The target is a YolD-like family protein from a Clostridiaceae bacterium.

Target sequence: MKLERLITKGVQQNIPIEIQILLWNMQNKLRKQQKEINYLQVYRLEAIQKHLQLIEHTAEQPFYQMSYYCVVENAVTEKVYIIETDYHTKLVETMLLASEY

Starting nanobody (both chains numbered sequentially): QVQLVEYGGGSVQAGGYLRLSCVASGSISRITLMGWYRQAPGKERELVASIFSASGIIYADSVKGRFTISRDNAKNTVYLQMNSLKPEDTAVYYCAATVGRRKRLAYWGQGTQVTVSS

Here is the predicted structure of the unmutated complex.
Amino acid sequence: MKLERLITKGVQQNIPIEIQILLWNMQNKLRKQQKEINYLQVYRLEAIQKHLQLIEHTAEQPFYQMSYYCVVENAVTEKVYIIETDYHTKLVETMLLASEY
Amino acid sequence: QVQLVEYGGGSVQAGGYLRLSCVASGSISRITLMGWYRQAPGKERELVASIFSASGIIYADSVKGRFTISRDNAKNTVYLQMNSLKPEDTAVYYCAATVGRRKRLAYWGQGTQVTVSS
């Protein structure tokens, strides 16, 4: 089954590309560690300083929790989801702001 | 259990416009994502536009600025306004809606033909 990845307009406008890449990498790490994952993956982004980003990745059923501090060009404070949808011939992961859901 | 019916397809000349609509019915609790996909002959089905319940919108690059997606959550209906149509927009357009608690599973309509002649 193919995996396709999409972002919403809100993510495109509000989440720097460097941070989008970090979130996709964290999603990849999750899929290597868990056979089945929850359709809803929660990424809490907190700007600690202008160049210091905290990212807290959580999910329920199955439980997952991972946090990273990263040096970035411009840190942001946002709540972001990655949502899995099964389209039968492919899986789609969509990155969106929690407020867009 | 979920039925999707598309309306509004047809034939137009290049530069024209069409408006598609799609109504979901049946076991439709918790529809969170609705959208439009299209499939031209010999090609894979591709995303045109999708919209989440609140405001999350995705457009394919090929339709940005020309197509507008919207939805009426109370009626479980999604719309696609297609302006400045080009021959390469010719395809069968499929409505999709996602439902489910533990997994978000997409349901498809039967499709509506859109033909744009030069």

All structures and binding outcomes here came from computation, and none was measured.

The first mutant changed the nanobody's alanine 54 to arginine and leucine 105 to isoleucine, and was predicted to bind far more weakly than the starting design. In CDR2, Arg54 kept alanine's contact with target Glu100 and also reached Tyr101. In CDR3, Leu105 had rested against target Asp86 and His88, which Ile105 only grazed. These modest shifts did not explain so large a drop.

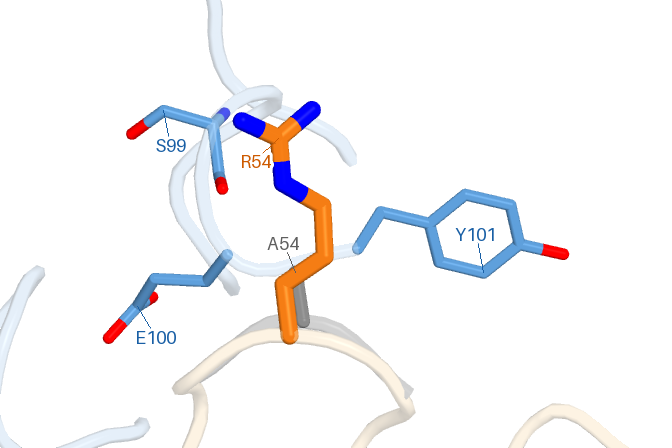
Alanine 54 to arginine near target Ser99, Glu100 and Tyr101, with the old side chain gray, the new one orange and target residues blue. Throughout, dashed lines are the polar contacts of just the one model drawn; the text counts only contacts that most of the models share.

Back on the starting design, phenylalanine 52 to tyrosine and glycine 56 to isoleucine sent predicted affinity sharply down. Phe52 had sat among target Thr8, Thr94, Leu96 and Tyr101, while Gly56 had shared a backbone hydrogen bond with target Glu100. The mutant had no reliable pose. An added hydroxyl or a branched side chain replacing glycine could each have disturbed the fit of CDR2.

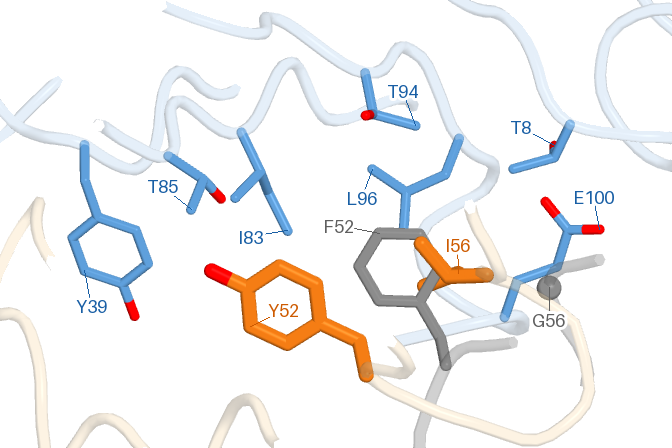
Phenylalanine 52 to tyrosine and glycine 56 to isoleucine, with target Thr8, Thr94, Leu96 and Glu100.

Another mutant combined leucine 33 to methionine, glycine 56 to lysine, isoleucine 58 to asparagine and arginine 104 to serine. It was predicted to bind much more weakly. Leu33 in CDR1 had been marginal, but Ile58 had covered target Leu6 and Thr8, and Arg104 had lain against target Tyr39 and Thr85. With no convincing complex, the cause stayed open, though the mutant both gave up nonpolar surface and again replaced Gly56.

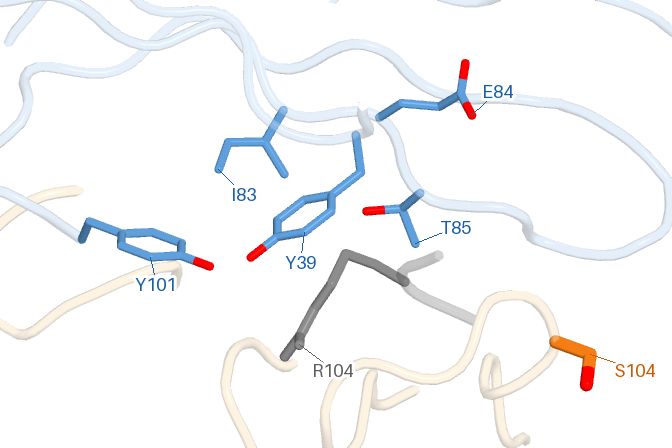
Arginine 104 to serine, laid onto the earlier pose, near target Tyr39, Glu84 and Thr85.

With isoleucine 58 to tyrosine and alanine 106 to serine, predicted affinity fell steeply. Ala106 had tucked against target Tyr87 and hydrogen-bonded through its backbone to Asp86 and His88. Serine could in principle keep those bonds, whereas tyrosine would need more room than Ile58 beside target Leu6 and Thr8. The mutant could not be placed confidently enough to check either idea.

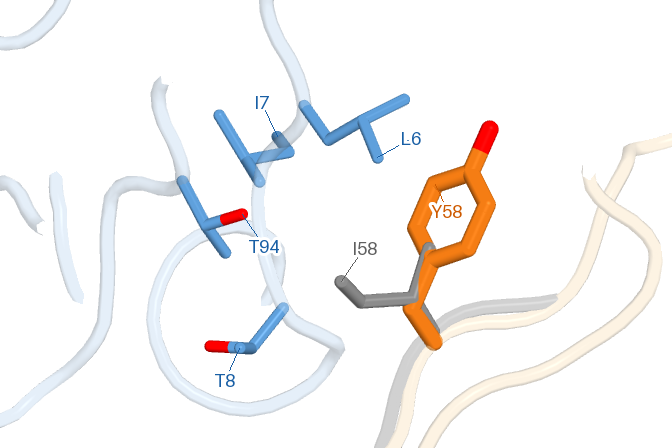
Isoleucine 58 to tyrosine, overlaid on the earlier pose, with target Leu6, Ile7, Thr8 and Thr94.

Changing phenylalanine 52 to tryptophan, arginine 104 to tyrosine and alanine 106 to lysine gave far weaker predicted binding. No dependable pose emerged. All three original residues had contacted the target, and crowding was plausible both in the patch that held Phe52 and where little Ala106 had met target Tyr87.

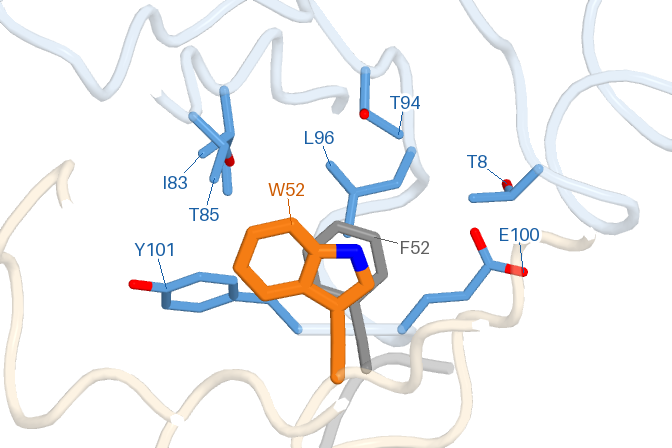
Phenylalanine 52 to tryptophan among target Thr8, Thr94, Leu96 and Tyr101.

The mutant with serine 53 to lysine and tyrosine 59 to phenylalanine, both in CDR2, was predicted to bind more weakly. Lys53 only brushed target Tyr101, as serine had. Without its hydroxyl, residue 59 no longer held contact with target Lys9, and framework Tyr37 also lost its hydrogen bond to target Tyr87. These losses apparently outweighed new contacts from Ala54 to target Tyr101 and from Ile58 to target Thr94.

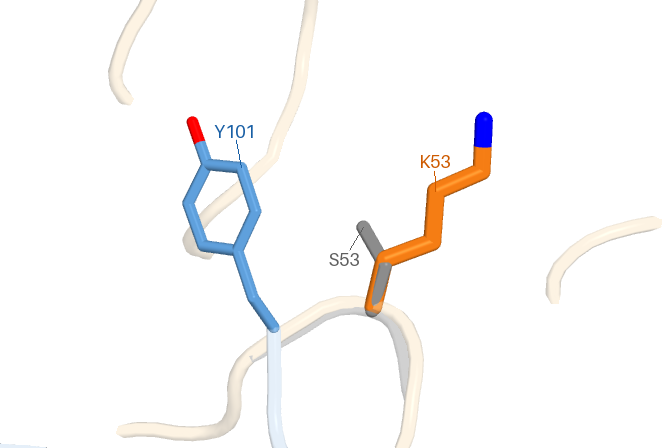
Serine 53 to lysine beside target Tyr101.

Next came isoleucine 57 to threonine and leucine 105 to threonine, and predicted affinity rose. Thr57 kept the backbone hydrogen bond to target Lys9 but stopped packing against it, and Thr105 only skimmed target Asp86 and His88. Ala54 gained a backbone hydrogen bond to target Tyr101. Small polar side chains may have suited these charged and polar neighbours, although the contacts did not clearly account for the gain. Both mutations were carried forward into the best design so far.

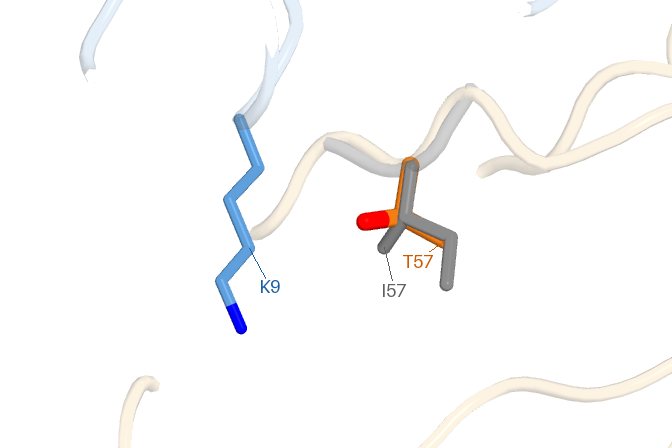
Isoleucine 57 to threonine next to target Lys9.

On that background, alanine 54 to glycine, threonine 98 to valine, lysine 103 to arginine and arginine 104 to proline gave a mutant predicted to bind more tightly. In CDR3, Lys103 had lacked a steady partner, whereas Arg103 formed a salt bridge with target Asp86. Val98 met target Thr85 as threonine had, with a methyl replacing the hydroxyl. Pro104 gave up arginine's contacts with target Thr85 and Tyr101 but kept Tyr39 and the backbone bond to Asp86, and its ring may have stiffened the loop.

In CDR2, Gly54 bonded to the backbone of target Glu100 instead of Tyr101, while Ser55 lost its own bond to Glu100. No mutation could be credited alone, and all four were kept.

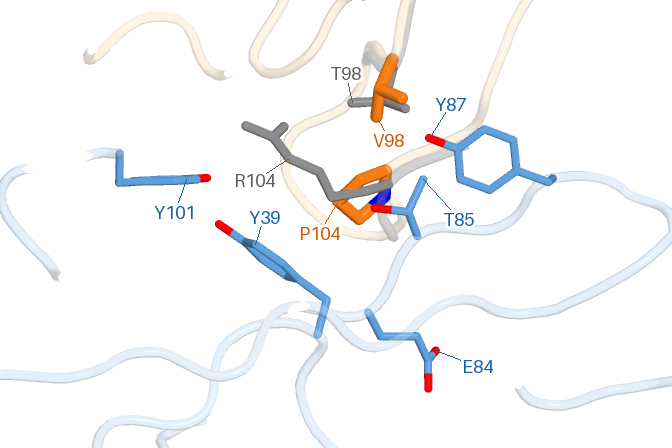
Arginine 104 to proline and threonine 98 to valine, with target Tyr39, Thr85 and Tyr87.

Predicted affinity rose again with leucine 33 to glutamate, serine 55 to glycine and glycine 100 to leucine. Glu33 stayed on the fringe, near target Thr85 and Tyr87. Gly55 restored the backbone bond to target Glu100, perhaps because glycine allows turns that other residues resist. Leu100 reached the ring of target Tyr39, where glycine had made no steady contact, and Pro104 now touched target Thr85 too. These three mutations joined the best design so far.

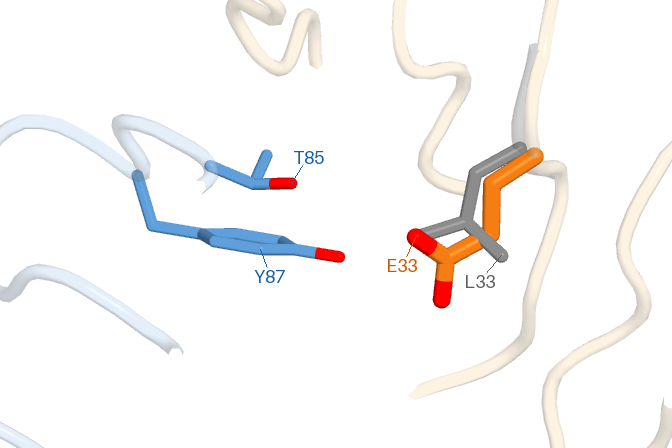
Leucine 33 to glutamate near target Thr85 and Tyr87.

A mutant of that design carried arginine 30 to lysine, glutamate 33 to aspartate, proline 104 to aspartate and threonine 105 to serine. Its predicted affinity was far lower. Residues 30, 33 and 105 had only light contacts, and these dwindled further. Asp104 kept target Tyr39 and the backbone bond to Asp86 but lost Thr85. It also replaced a rigid ring with a negative charge near target Glu84 and Asp86, a plausible source of repulsion.

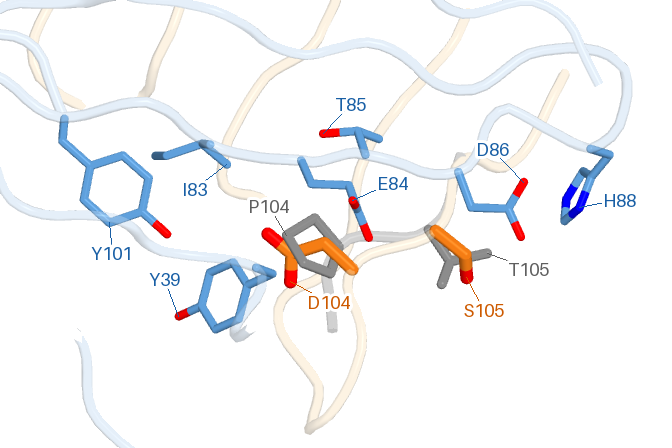
Proline 104 to aspartate and threonine 105 to serine, with target Tyr39, Glu84, Thr85, Asp86 and His88.

Phenylalanine 52 to alanine, isoleucine 58 to valine, leucine 100 to isoleucine and arginine 103 to lysine together lowered predicted affinity. Ala52 retained almost none of the ring's contacts, and the shorter Val58 lost target Ile7. Ile100 still met target Tyr39. Lys103 did not, although it preserved the salt bridge to target Asp86. The likely cost was thinner packing at several places.

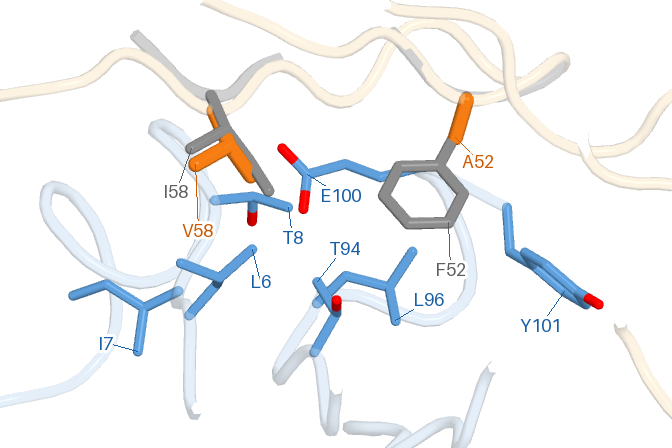
Isoleucine 58 to valine and phenylalanine 52 to alanine, with target Leu6, Ile7, Thr8, Thr94 and Leu96.

With glycine 54 to lysine and leucine 100 to valine, predicted affinity was essentially unchanged. Lys54 kept the backbone bond to target Glu100 and added packing against Glu100 and Tyr101. Val100 hardly reached target Tyr39, and Gly55 and Gly56 lost their bonds to target Glu100. Gains and losses may have cancelled, and a long basic residue at 54 was evidently tolerable here. Neither mutation was kept.

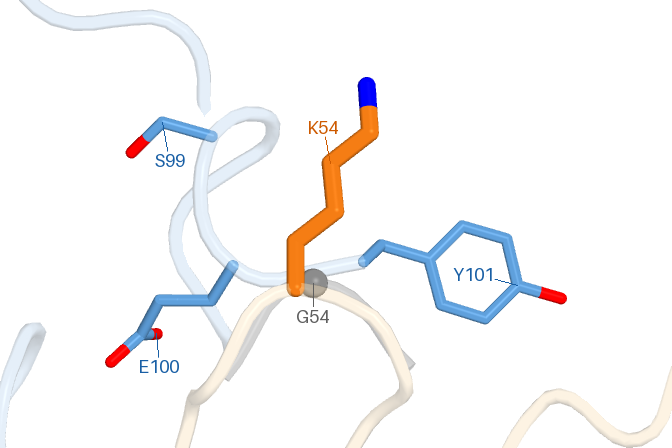
Glycine 54 to lysine beside target Ser99, Glu100 and Tyr101.

The pairing of threonine 105 to aspartate with alanine 106 to tyrosine was predicted to bind much more weakly than the best design so far. Asp105 lost even threonine's faint contacts, possibly repelled by target Asp86. Tyr106 lay against target Thr85 and Asp86 and hydrogen-bonded to the latter's backbone, but gave up alanine's contacts with Tyr87 and His88. Val98 and Pro104 both left target Thr85, and Phe52 left target Thr8. Despite new contacts from Glu33 and Ile58, the bulky ring seemed to have unsettled the fit.

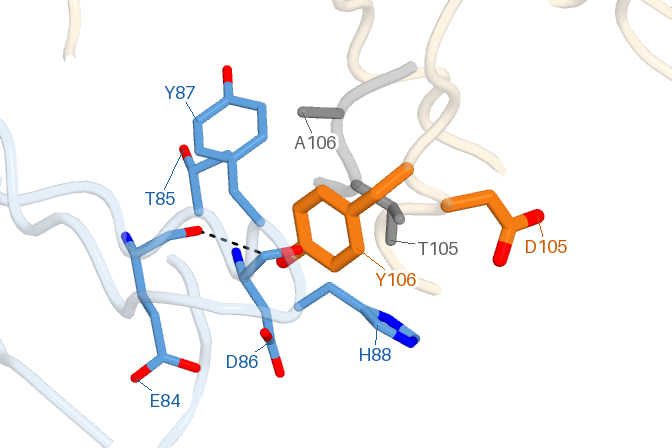
Alanine 106 to tyrosine and threonine 105 to aspartate along target residues Glu84 to His88.

After glycine 55 to threonine, isoleucine 58 to threonine, leucine 100 to phenylalanine and proline 104 to aspartate, predicted affinity dropped a long way. The model found no trustworthy arrangement, so the mutations could not be separated. The old residues had supplied a backbone bond to target Glu100, nonpolar cover for target Leu6, Ile7 and Thr8, and packing against target Tyr39. Asp104 once more brought an acid toward an acidic stretch.

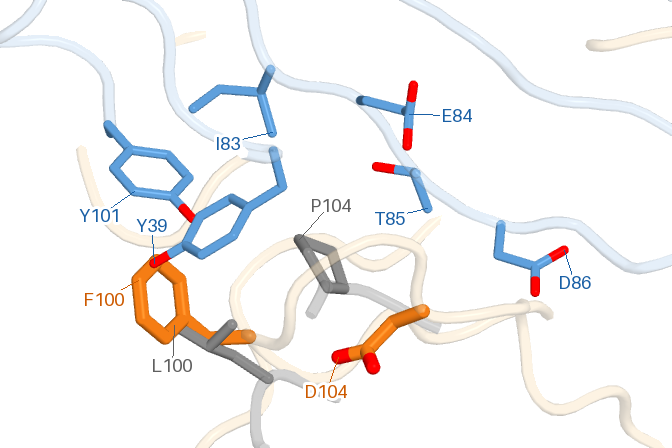
Proline 104 to aspartate and leucine 100 to phenylalanine, laid onto the earlier pose, near target Tyr39, Thr85 and Asp86.

Mutating glycine 56 to asparagine and threonine 57 to glutamine also made predicted binding far weaker. Gln57 preserved the backbone bond to target Lys9. Asn56 touched target Thr8 and Glu100 and hydrogen-bonded to the backbone of Leu97, but lost glycine's backbone bond to Glu100. Together with the isoleucine and lysine mutants, this suggested that position 56 had little room for a side chain.

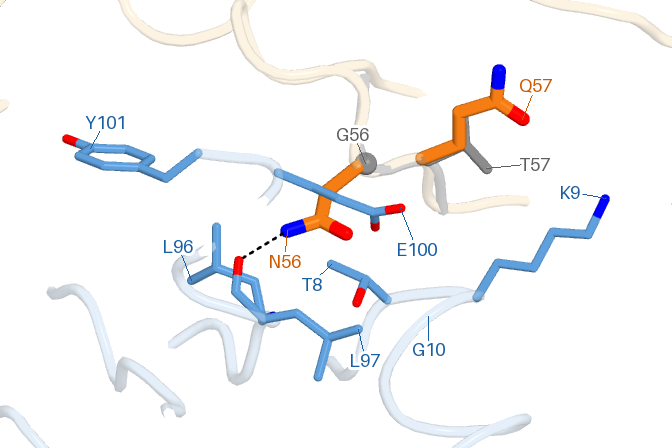
Glycine 56 to asparagine and threonine 57 to glutamine, with target Thr8, Lys9, Leu97 and Glu100.

For phenylalanine 52 to serine with leucine 100 to valine, the prediction was a large fall in affinity. Ser52 traded all of the ring's packing for a hydrogen bond to the backbone of target Glu100. Val100 again fell short of target Tyr39, and Gly55 and Gly56 again lost their bonds to target Glu100. Those same losses had been tolerated in the Lys54 mutant, making the missing ring the likelier cause, though Lys54 may have compensated there.

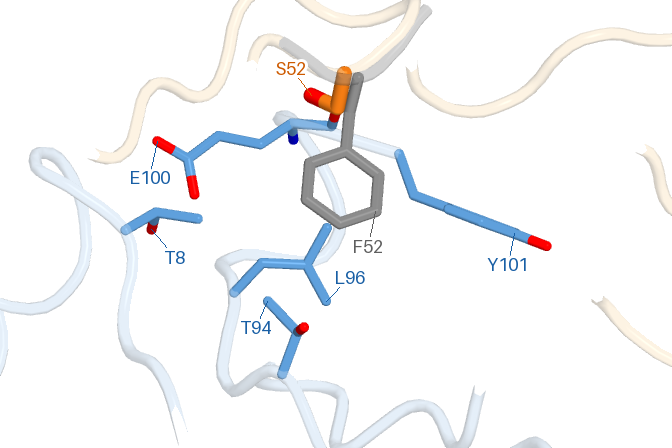
Phenylalanine 52 to serine among target Thr8, Thr94, Leu96, Glu100 and Tyr101.

A mutant with threonine 32 to leucine, threonine 57 to serine and valine 98 to glutamine was predicted to bind far more weakly. Leu32 in CDR1 still met target Tyr101, Ser57 still bonded to target Lys9, and Gln98 touched target Tyr87 as well as Thr85. Gly54 gained a backbone bond to target Tyr101, but Phe52 lost contact with that residue. The larger side chains at 32 and 98 may have shifted the fit, though the contacts explained little of the drop.

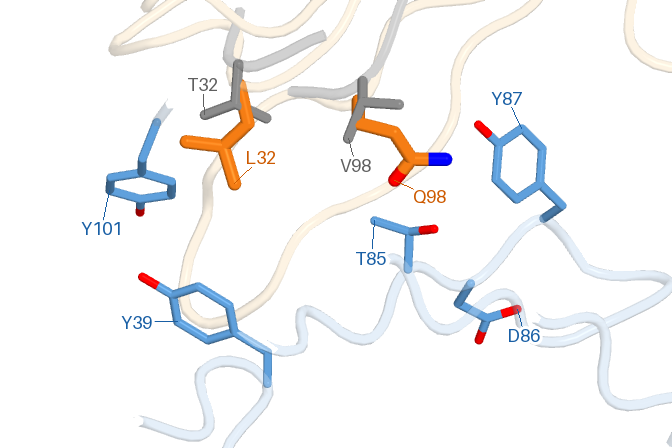
Valine 98 to glutamine and threonine 32 to leucine, with target Thr85, Tyr87 and Tyr101.

The best design overall was the one completed by Glu33, Gly55 and Leu100, which also carried Gly54, Thr57, Val98, Arg103, Pro104 and Thr105. It had a confidently modelled interface and was predicted to bind far more tightly than the starting nanobody.

Final sequence: QVQLVEYGGGSVQAGGYLRLSCVASGSISRITEMGWYRQAPGKERELVASIFSGGGTIYADSVKGRFTISRDNAKNTVYLQMNSLKPEDTAVYYCAAVVLRRRPTAYWGQGTQVTVSS

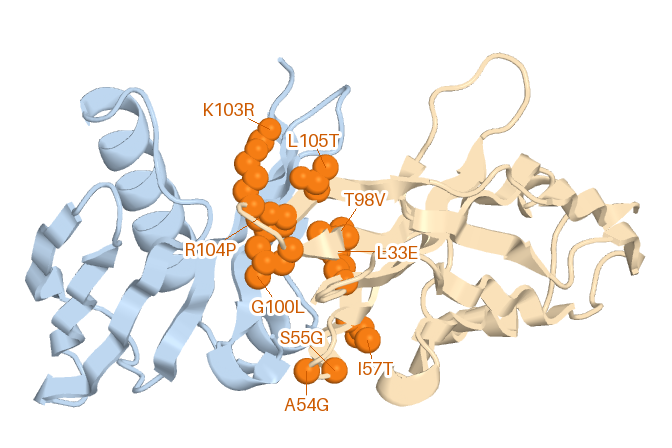
The whole final complex, with the target pale blue, the nanobody pale orange and side chains that differ from the start as orange spheres.

Since mutations always came in groups, the preferences at single positions are inferences. In CDR2, the predictions favored phenylalanine at 52 against target Thr8, Thr94, Leu96 and Tyr101, and isoleucine at 58 over target Leu6, Ile7 and Thr8. Between them, they favored glycines at 55 and 56 for backbone bonds to target Glu100, glycine or possibly lysine at 54, and threonine at 57 beside target Lys9.

In CDR3, they favored valine at 98 on target Thr85, leucine at 100 on Tyr39, arginine at 103 for the salt bridge to Asp86, threonine at 105, and proline at 104 and alanine at 106 bonding to the Asp86 backbone. Unchanged nanobody residues completed the interface: Tyr37 and Trp108 on target Tyr87, Leu47 on target Leu6, Thr32 on target Tyr101, and Glu44 in a salt bridge with target Lys2.

The predictions argued against replacing Phe52 or Ile58 with anything tried, larger or smaller, against adding a side chain at 56 or enlarging Ala106, and against placing aspartate at 104 or 105 beside the target's acidic residues.